# Binding a basic and hydrophobic site on the recombinase XerC

This site on the tyrosine recombinase XerC from Mobiluncus curtisii posed a mixed chemical problem. Arginines and histidines, which invite salt bridges and hydrogen bonds, lay beside a helical surface with exposed leucines. A 63-residue minibinder had to cover that surface while giving partners to the polar groups it shielded from water. Every structure and binding outcome here came from prediction, not measurement.

Target sequence: MITRAIHQALAANDHRLELLIRFGAYLGLRCAEIARVHARDWDGELLIVHGKGGKRRALPVADPTLKMALNTATGYLFPGGTEGHLSPGHVSKLLSRGLPDGITGHMLRHRFGTKGYEATRDLLAVGAALGHSKPETTQRYIRLPSDAIVAVVSGASS

Starting binder: DEDYYTLEEVVEYLEGKGIKNPKEIIEKAKKVDKKIDLDIMAFILADFGEEVAKEYIELLKKQ

Modelled complex:
Amino acid sequence: MITRAIHQALAANDHRLELLIRFGAYLGLRCAEIARVHARDWDGELLIVHGKGGKRRALPVADPTLKMALNTATGYLFPGGTEGHLSPGHVSKLLSRGLPDGITGHMLRHRFGTKGYEATRDLLAVGAALGHSKPETTQRYIRLPSDAIVAVVSGASS
Amino acid sequence: DEDYYTLEEVVEYLEGKGIKNPKEIIEKAKKVDKKIDLDIMAFILADFGEEVAKEYIELLKKQ
Repeated sequence: MITRAIHQALAANDHRLELLIRFGAYLGLRCAEIARVHARDWDGELLIVHGKGGKRRALPVADPTLKMALNTATGYLFPGGTEGHLSPGHVSKLLSRGLPDGITGHMLRHRFGTKGYEATRDLLAVGAALGHSKPETTQRYIRLPSDAIVAVVSGASS
Repeated sequence: DEDYYTLEEVVEYLEGKGIKNPKEIIEKAKKVDKKIDLDIMAFILADFGEEVAKEYIELLKKQ
């Protein structure tokens, strides 16, 4: 299903939709997080994801297409709107229209979690990769993702 | 138009999936982690069921 949706976006030359799908499915980003992806948050290996309530997490990027897009970006990957990037609602609508009937951006993130769990059987790592904040984590600074989180992302990207 | 869901939205989704008493389980998780992401709890509960969700809650307690 995800592979077909990506191929259909490519066949239509809709590279924006392709990237939106890949960020949801292969990194588990929420629509609001996808909307905010910016080149300044990419260091060539890790993407800093700015989540709900000011939370941040660092994710490795295994998907070559996402890596290429991040490597070549100079600003927001999805420019537009009054904030300089697409709104979360606009991202959600683009995904709903571009995905098979009844599939939403939330379900891409859901698929990321399922694939990550199938690959690792590590619920805490899956939760962390999805952005579950730890109770005592202050997170003004981001540490390297654990080997468990790397395994979740790798498993979900294959 | 946020991707983040309210408790009511998550409960309705889980009830539509046939999950029994999803609010009770989510409230248990919130007592362990006040900042629990509701969409993560919805994912675990919908796909892996109540027993896996309880295991996740126990793992959070041990953190």

In the starting model, binder helix 3 lay against target H110, T114 and L130, helix 4 covered target L123 and L124, and the loop before helix 3 reached target R30 and H132. All substitutions were in the binder, and each variant was built on and compared with the running best, initially the starting design.

## Helix 4 and the loop before helix 3

The variant with E55→R and Q63→F ranked worse. Binder E55 had rested against target L123, and the terminal Q63 against target L124 and K134. No reliable pose emerged, so the new contacts were unknown. Reversing a charge may have suited this basic target poorly, but the phenylalanine could equally have been responsible.

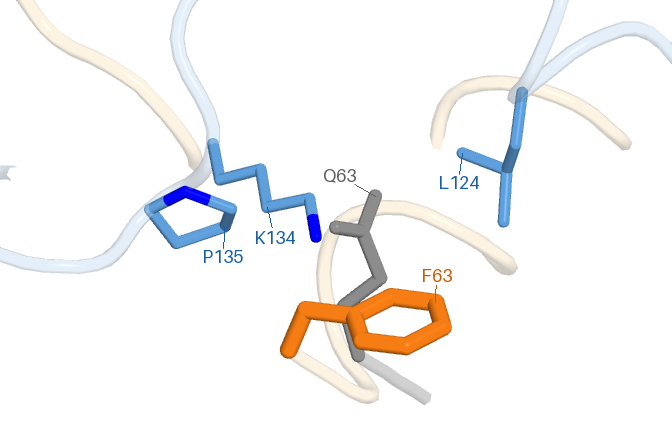
Q63→F near target L124, K134 and P135, with the old side chain gray, the new one orange and target residues blue. Throughout, dashed lines are the polar contacts of just the one model drawn; a bond that most other predictions lack is treated as absent in the text.

D33→A with E55→Y was disfavored by the calculation, and the binder could not be placed with confidence. Alanine lacked the carboxylate through which binder D33 had hydrogen-bonded to target H132, while tyrosine put a bulky ring at the position facing target L123. Either could have mattered.

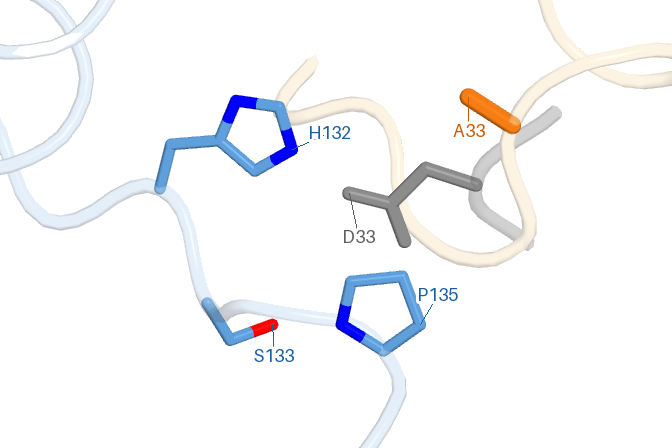
D33→A near target H132, S133 and P135, with the variant laid onto the earlier design's pose.

Combining D37→N and Y56→F ranked lower. Asparagine kept the size of binder D37 but not the charge behind its salt bridge to target R30. Binder Y56 had touched target L123, L124 and H132, and phenylalanine lacked the hydroxyl for its hydrogen bond to that histidine. The pose was uncertain, and the starting design remained the running best.

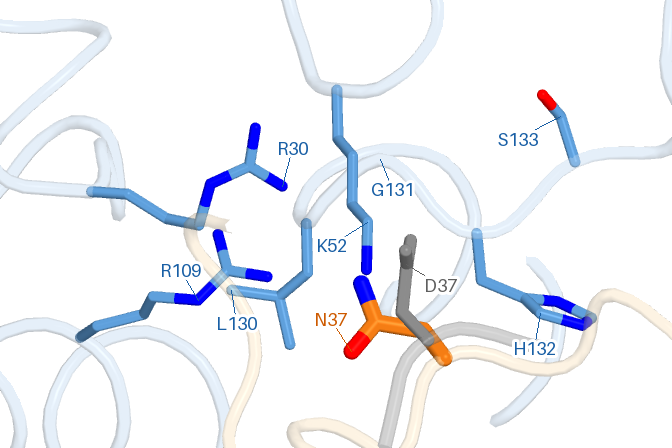
D37→N among target residues including R30, R109 and H132.

## Helix 3 and the scaffold around it

I40→V with D47→S ranked about the same and was not kept. Valine still met target L130 and H132, as isoleucine had. Serine preserved the hydrogen bond from binder position 47 to target H110 but lost the one to T114. Elsewhere, binder F48 gained target L123 and binder Y5 left target H106. Smaller side chains of similar character seemed tolerable here.

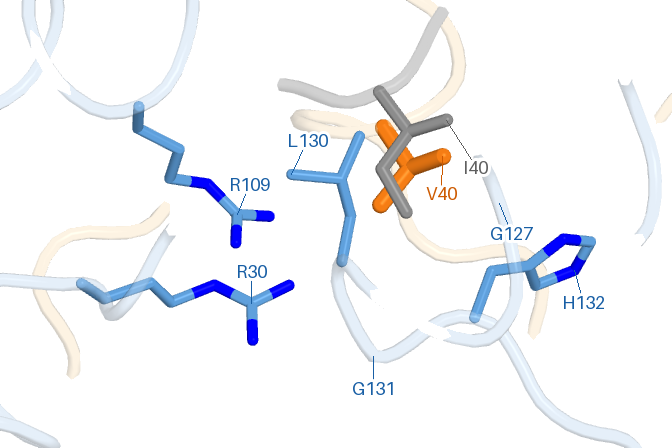
I40→V beside target G127, L130 and H132.

L7→K and I19→V together were computed to be favorable, giving a new running best. Neither position, in helix 1 and a loop respectively, touched the target steadily before or after. However, binder I44, D47 and F48 gained packing against target L123, T114 and E118, in that order, while binder Q63 left target K134. The substitutions may have acted indirectly, by adjusting how helix 3 sat.

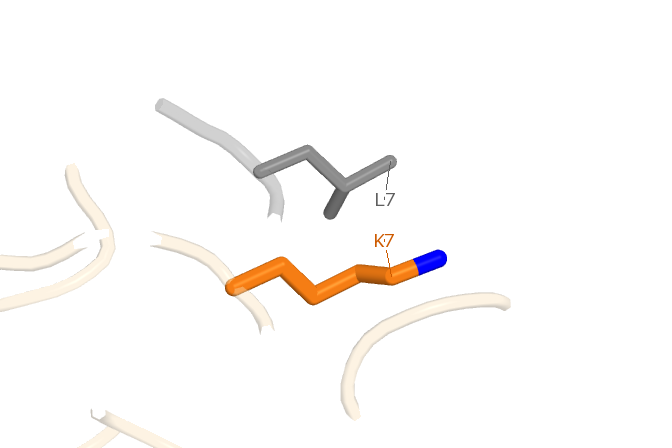
L7→K, with no target residue close enough to be drawn.

## The acidic loop and helices 2 and 4

The variant carrying D37→E and E55→M ranked far worse. Binder D37 had by now been bridging both R30 and R109 of the target, with binder E55 still on target L123. Glutamate kept the charge, yet no dependable pose was found. Its extra methylene may have misplaced the carboxylate, although this was also another failure to replace the acid at position 55.

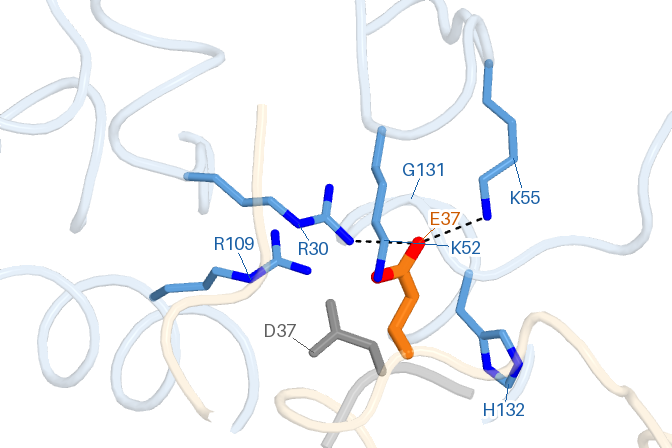
D37→E near target R30, K52 and R109, among others.

K30→L with L60→A ranked far higher and became the running best. Binder position 30, in helix 2, had no lasting target contact in either form. Alanine at 60 gave up leucine's packing on target H132 and only grazed K134. The gains lay at the binder's N-terminus: the E2 backbone hydrogen-bonded to target H106, D3 to the backbone of target A32, and Y5 to target H110 in place of H106. Binder D33 lost its bond to target H132. The contacts at the substituted positions did not explain so large an improvement.

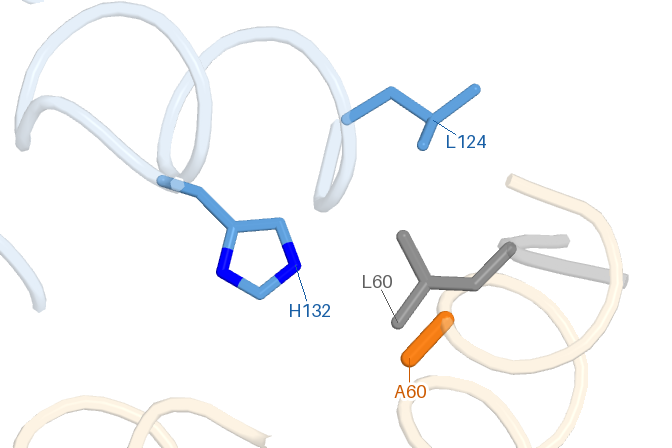
L60→A beside target L124 and H132.

Next, E51→D with A60→L was favored by the calculation and carried forward. Binder position 51, in helix 4, stayed clear of the target, and the restored leucine merely brushed target L124 and H132. Binder D33 and I36 regained target H132 and binder D39 packed against target H106, while the binder's D1 salt bridge to target K52 and Y5 hydrogen bond to target H110 disappeared. Since alanine at 60 proved dispensable, K30→L was the likelier source of the preceding gain, though it was never tested alone.

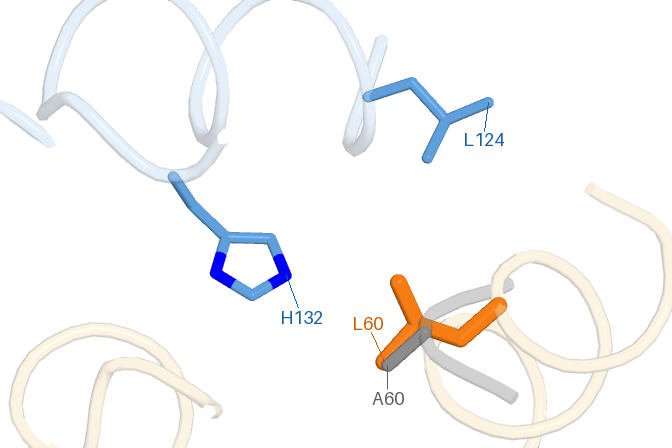
A60→L beside target L124 and H132.

## The N-terminal loop and the aromatic contacts

Y5→H with D47→L ranked much lower, and the pose shifted. Binder Y5 had lain against target H106 and H110, whereas histidine hydrogen-bonded to target K52. Leucine at 47 touched target G113 but could not reproduce aspartate's hydrogen bond to T114. Binder D3 also lost its hold on target C31 and A32. A new salt bridge from D3 to target R30 apparently did not compensate.

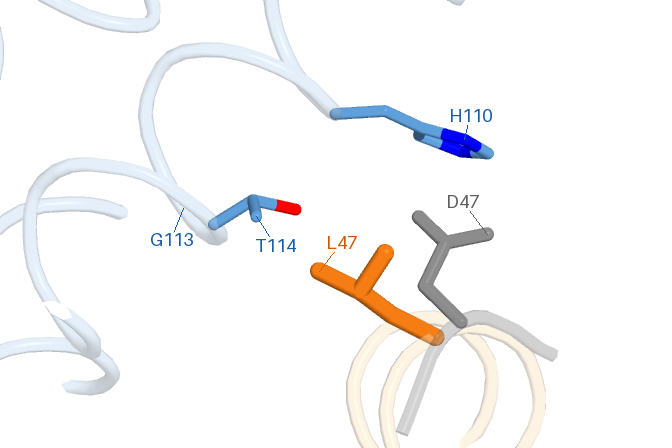
D47→L near target H110, G113 and T114, with the old binder laid onto the new pose.

The calculation strongly disfavored Y4→F with I36→Y. Binder Y4 had packed against target R30 and K52, but phenylalanine made no persistent contact, suggesting that the more polar ring suited those charged neighbors. Tyrosine at 36 still met target H132. Binder D3, Y5 and Y13 also lost contacts, so the N-terminal region seemed to have loosened.

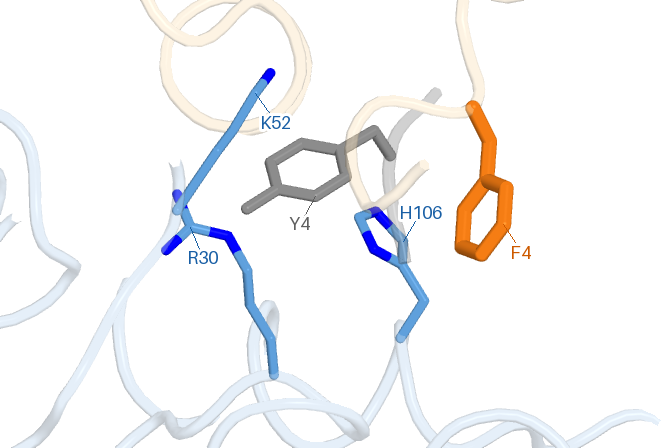
Y4→F near target R30, K52 and H106.

F48→I with Y56→F was computed to be highly unfavorable. The ring of binder F48 had spanned target T114, Y117 and E118, while isoleucine reached only Y117. Position 56 packed against target L123 with either ring. The reduced coverage at 48 was thus the more visible cause, although binder E2, Y5 and Y13 lost contacts too.

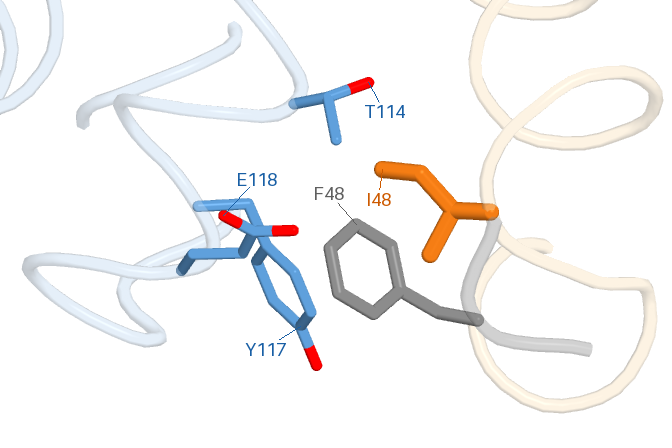
F48→I against target T114, Y117 and E118.

Y13→W and F43→Y gave a variant that ranked far worse, with a displaced pose. Binder Y13, in helix 1, had packed on target M107 and H110 and hydrogen-bonded to H110; tryptophan scarcely reached that histidine. Binder F43 had nestled among target H110, G113, T114 and V126. Tyrosine instead lay against R109 and H110 and bonded to the H106 backbone, perhaps because the original seat could not accommodate a hydroxyl.

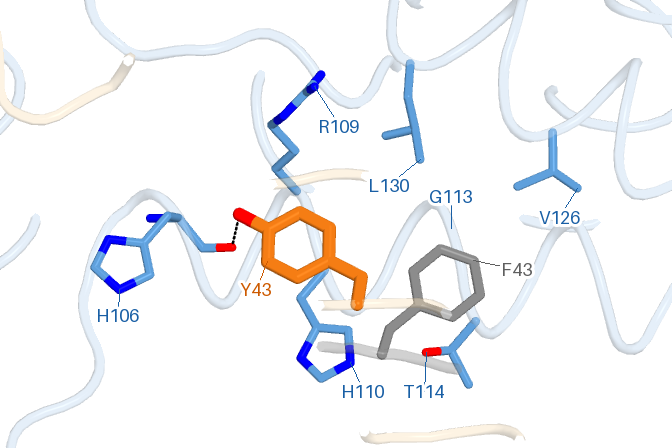
F43→Y among target residues including H106, R109, H110, G113 and V126.

## Acidic side chains in and around helix 3

D39→M with L60→N ranked far lower and yielded no trustworthy pose. Binder D39 had formed salt bridges with target R30 and R109 and hydrogen bonds with H106 and H110, a network that uncharged methionine could not sustain. Binder L60 had been only lightly engaged, making position 39 the stronger suspect, though asparagine might also have weakened helix 4.

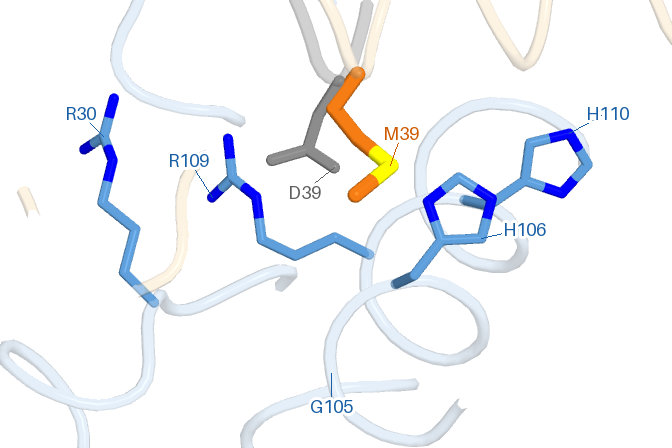
D39→M near target R30, H106, R109 and H110.

I36→L with D47→P was heavily disfavored. Leucine kept the contact with target H132, but proline lost aspartate's hydrogen bond to target T114 and hardly touched it. Lacking a backbone NH, proline may also have distorted helix 3, consistent with binder D39 losing its bond to target H110. Binder Y13 left target M107 and H110 as well.

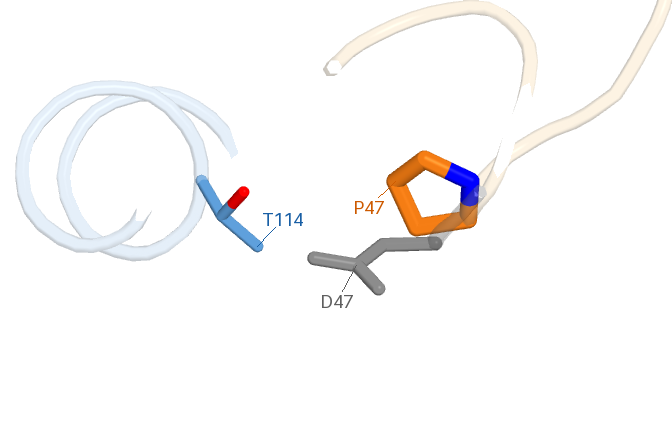
D47→P beside target T114.

The pairing of D37→A and F43→V ranked much worse, with no convincing placement. Alanine removed the charge facing target R30 and R109, and valine was probably too short to fill the ring's place over target G113. Their effects could not be separated.

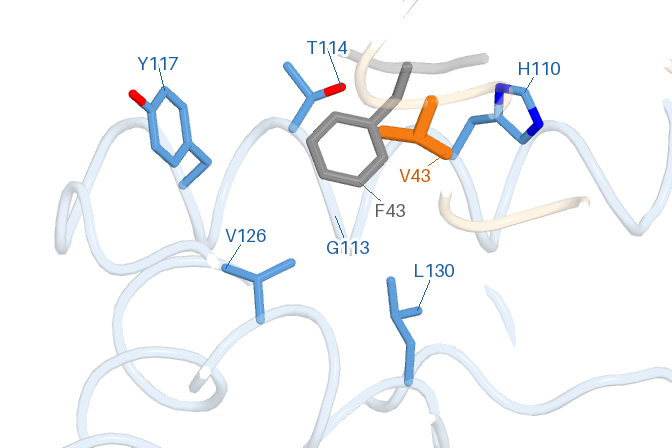
F43→V near target H110, G113, T114 and V126.

D39→S with L59→F was computed to be strongly unfavorable, and its pose was unresolved. Serine could hydrogen-bond but could not replace aspartate's salt bridges to target R30 and R109. Phenylalanine may also have crowded target L123 and L124, where binder L59 had fitted.

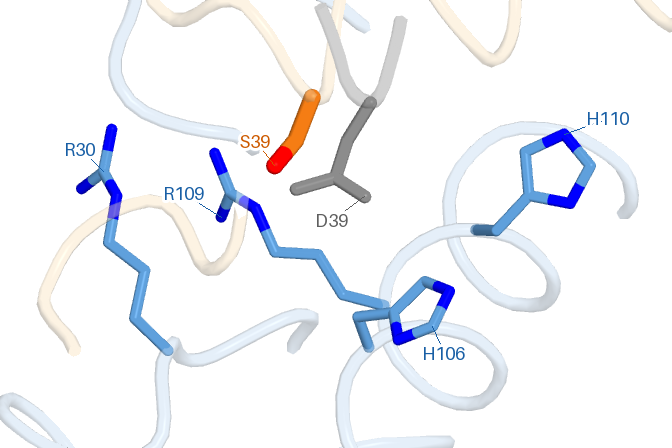
D39→S near target R30, H106, R109 and H110.

## The interface as a whole

The best design carried L7→K, I19→V, K30→L and E51→D. It ranked far better than the start, with a confidently predicted interface, although none of these positions contacted the target steadily.

Final binder: DEDYYTKEEVVEYLEGKGVKNPKEIIEKALKVDKKIDLDIMAFILADFGEDVAKEYIELLKKQ

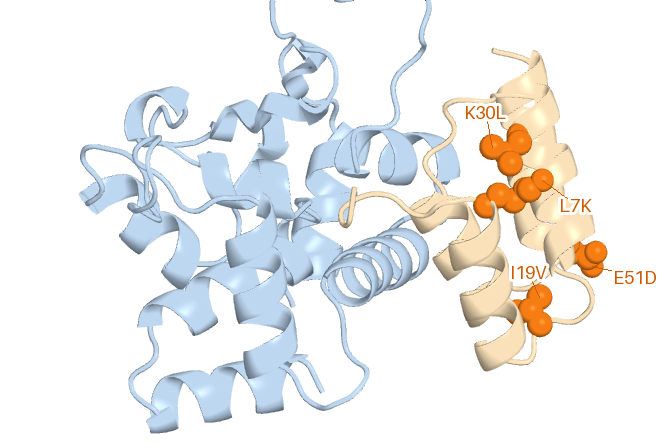
The final complex, with the target pale blue, the binder pale orange and side chains that differ from the start as orange spheres.

Because substitutions came in pairs, preferences at single positions remained inferences. The predictions favored short acids at binder 37 and 39, facing target R30 and R109, and phenylalanines at 43 and 48, covering the target helix from H110 to E118. They favored binder tyrosines at 4, against target R30 and K52, and at 5 and 13, around target H110. Binder 47 suited a small hydrogen-bonding residue, aspartate or serine. Hydrophobic side chains at binder 36 and 40 met target H132, while those at 44, 52, 56 and 59 covered target L123.

The predictions argued against neutralizing or lengthening the arginine-facing acids, altering the interface rings, or putting leucine or proline at 47. Variants replacing binder E55 or I36 also ranked lower, always alongside another suspect substitution. What the calculation favored was keeping the acidic and aromatic contacts intact while adjusting the scaffold behind them.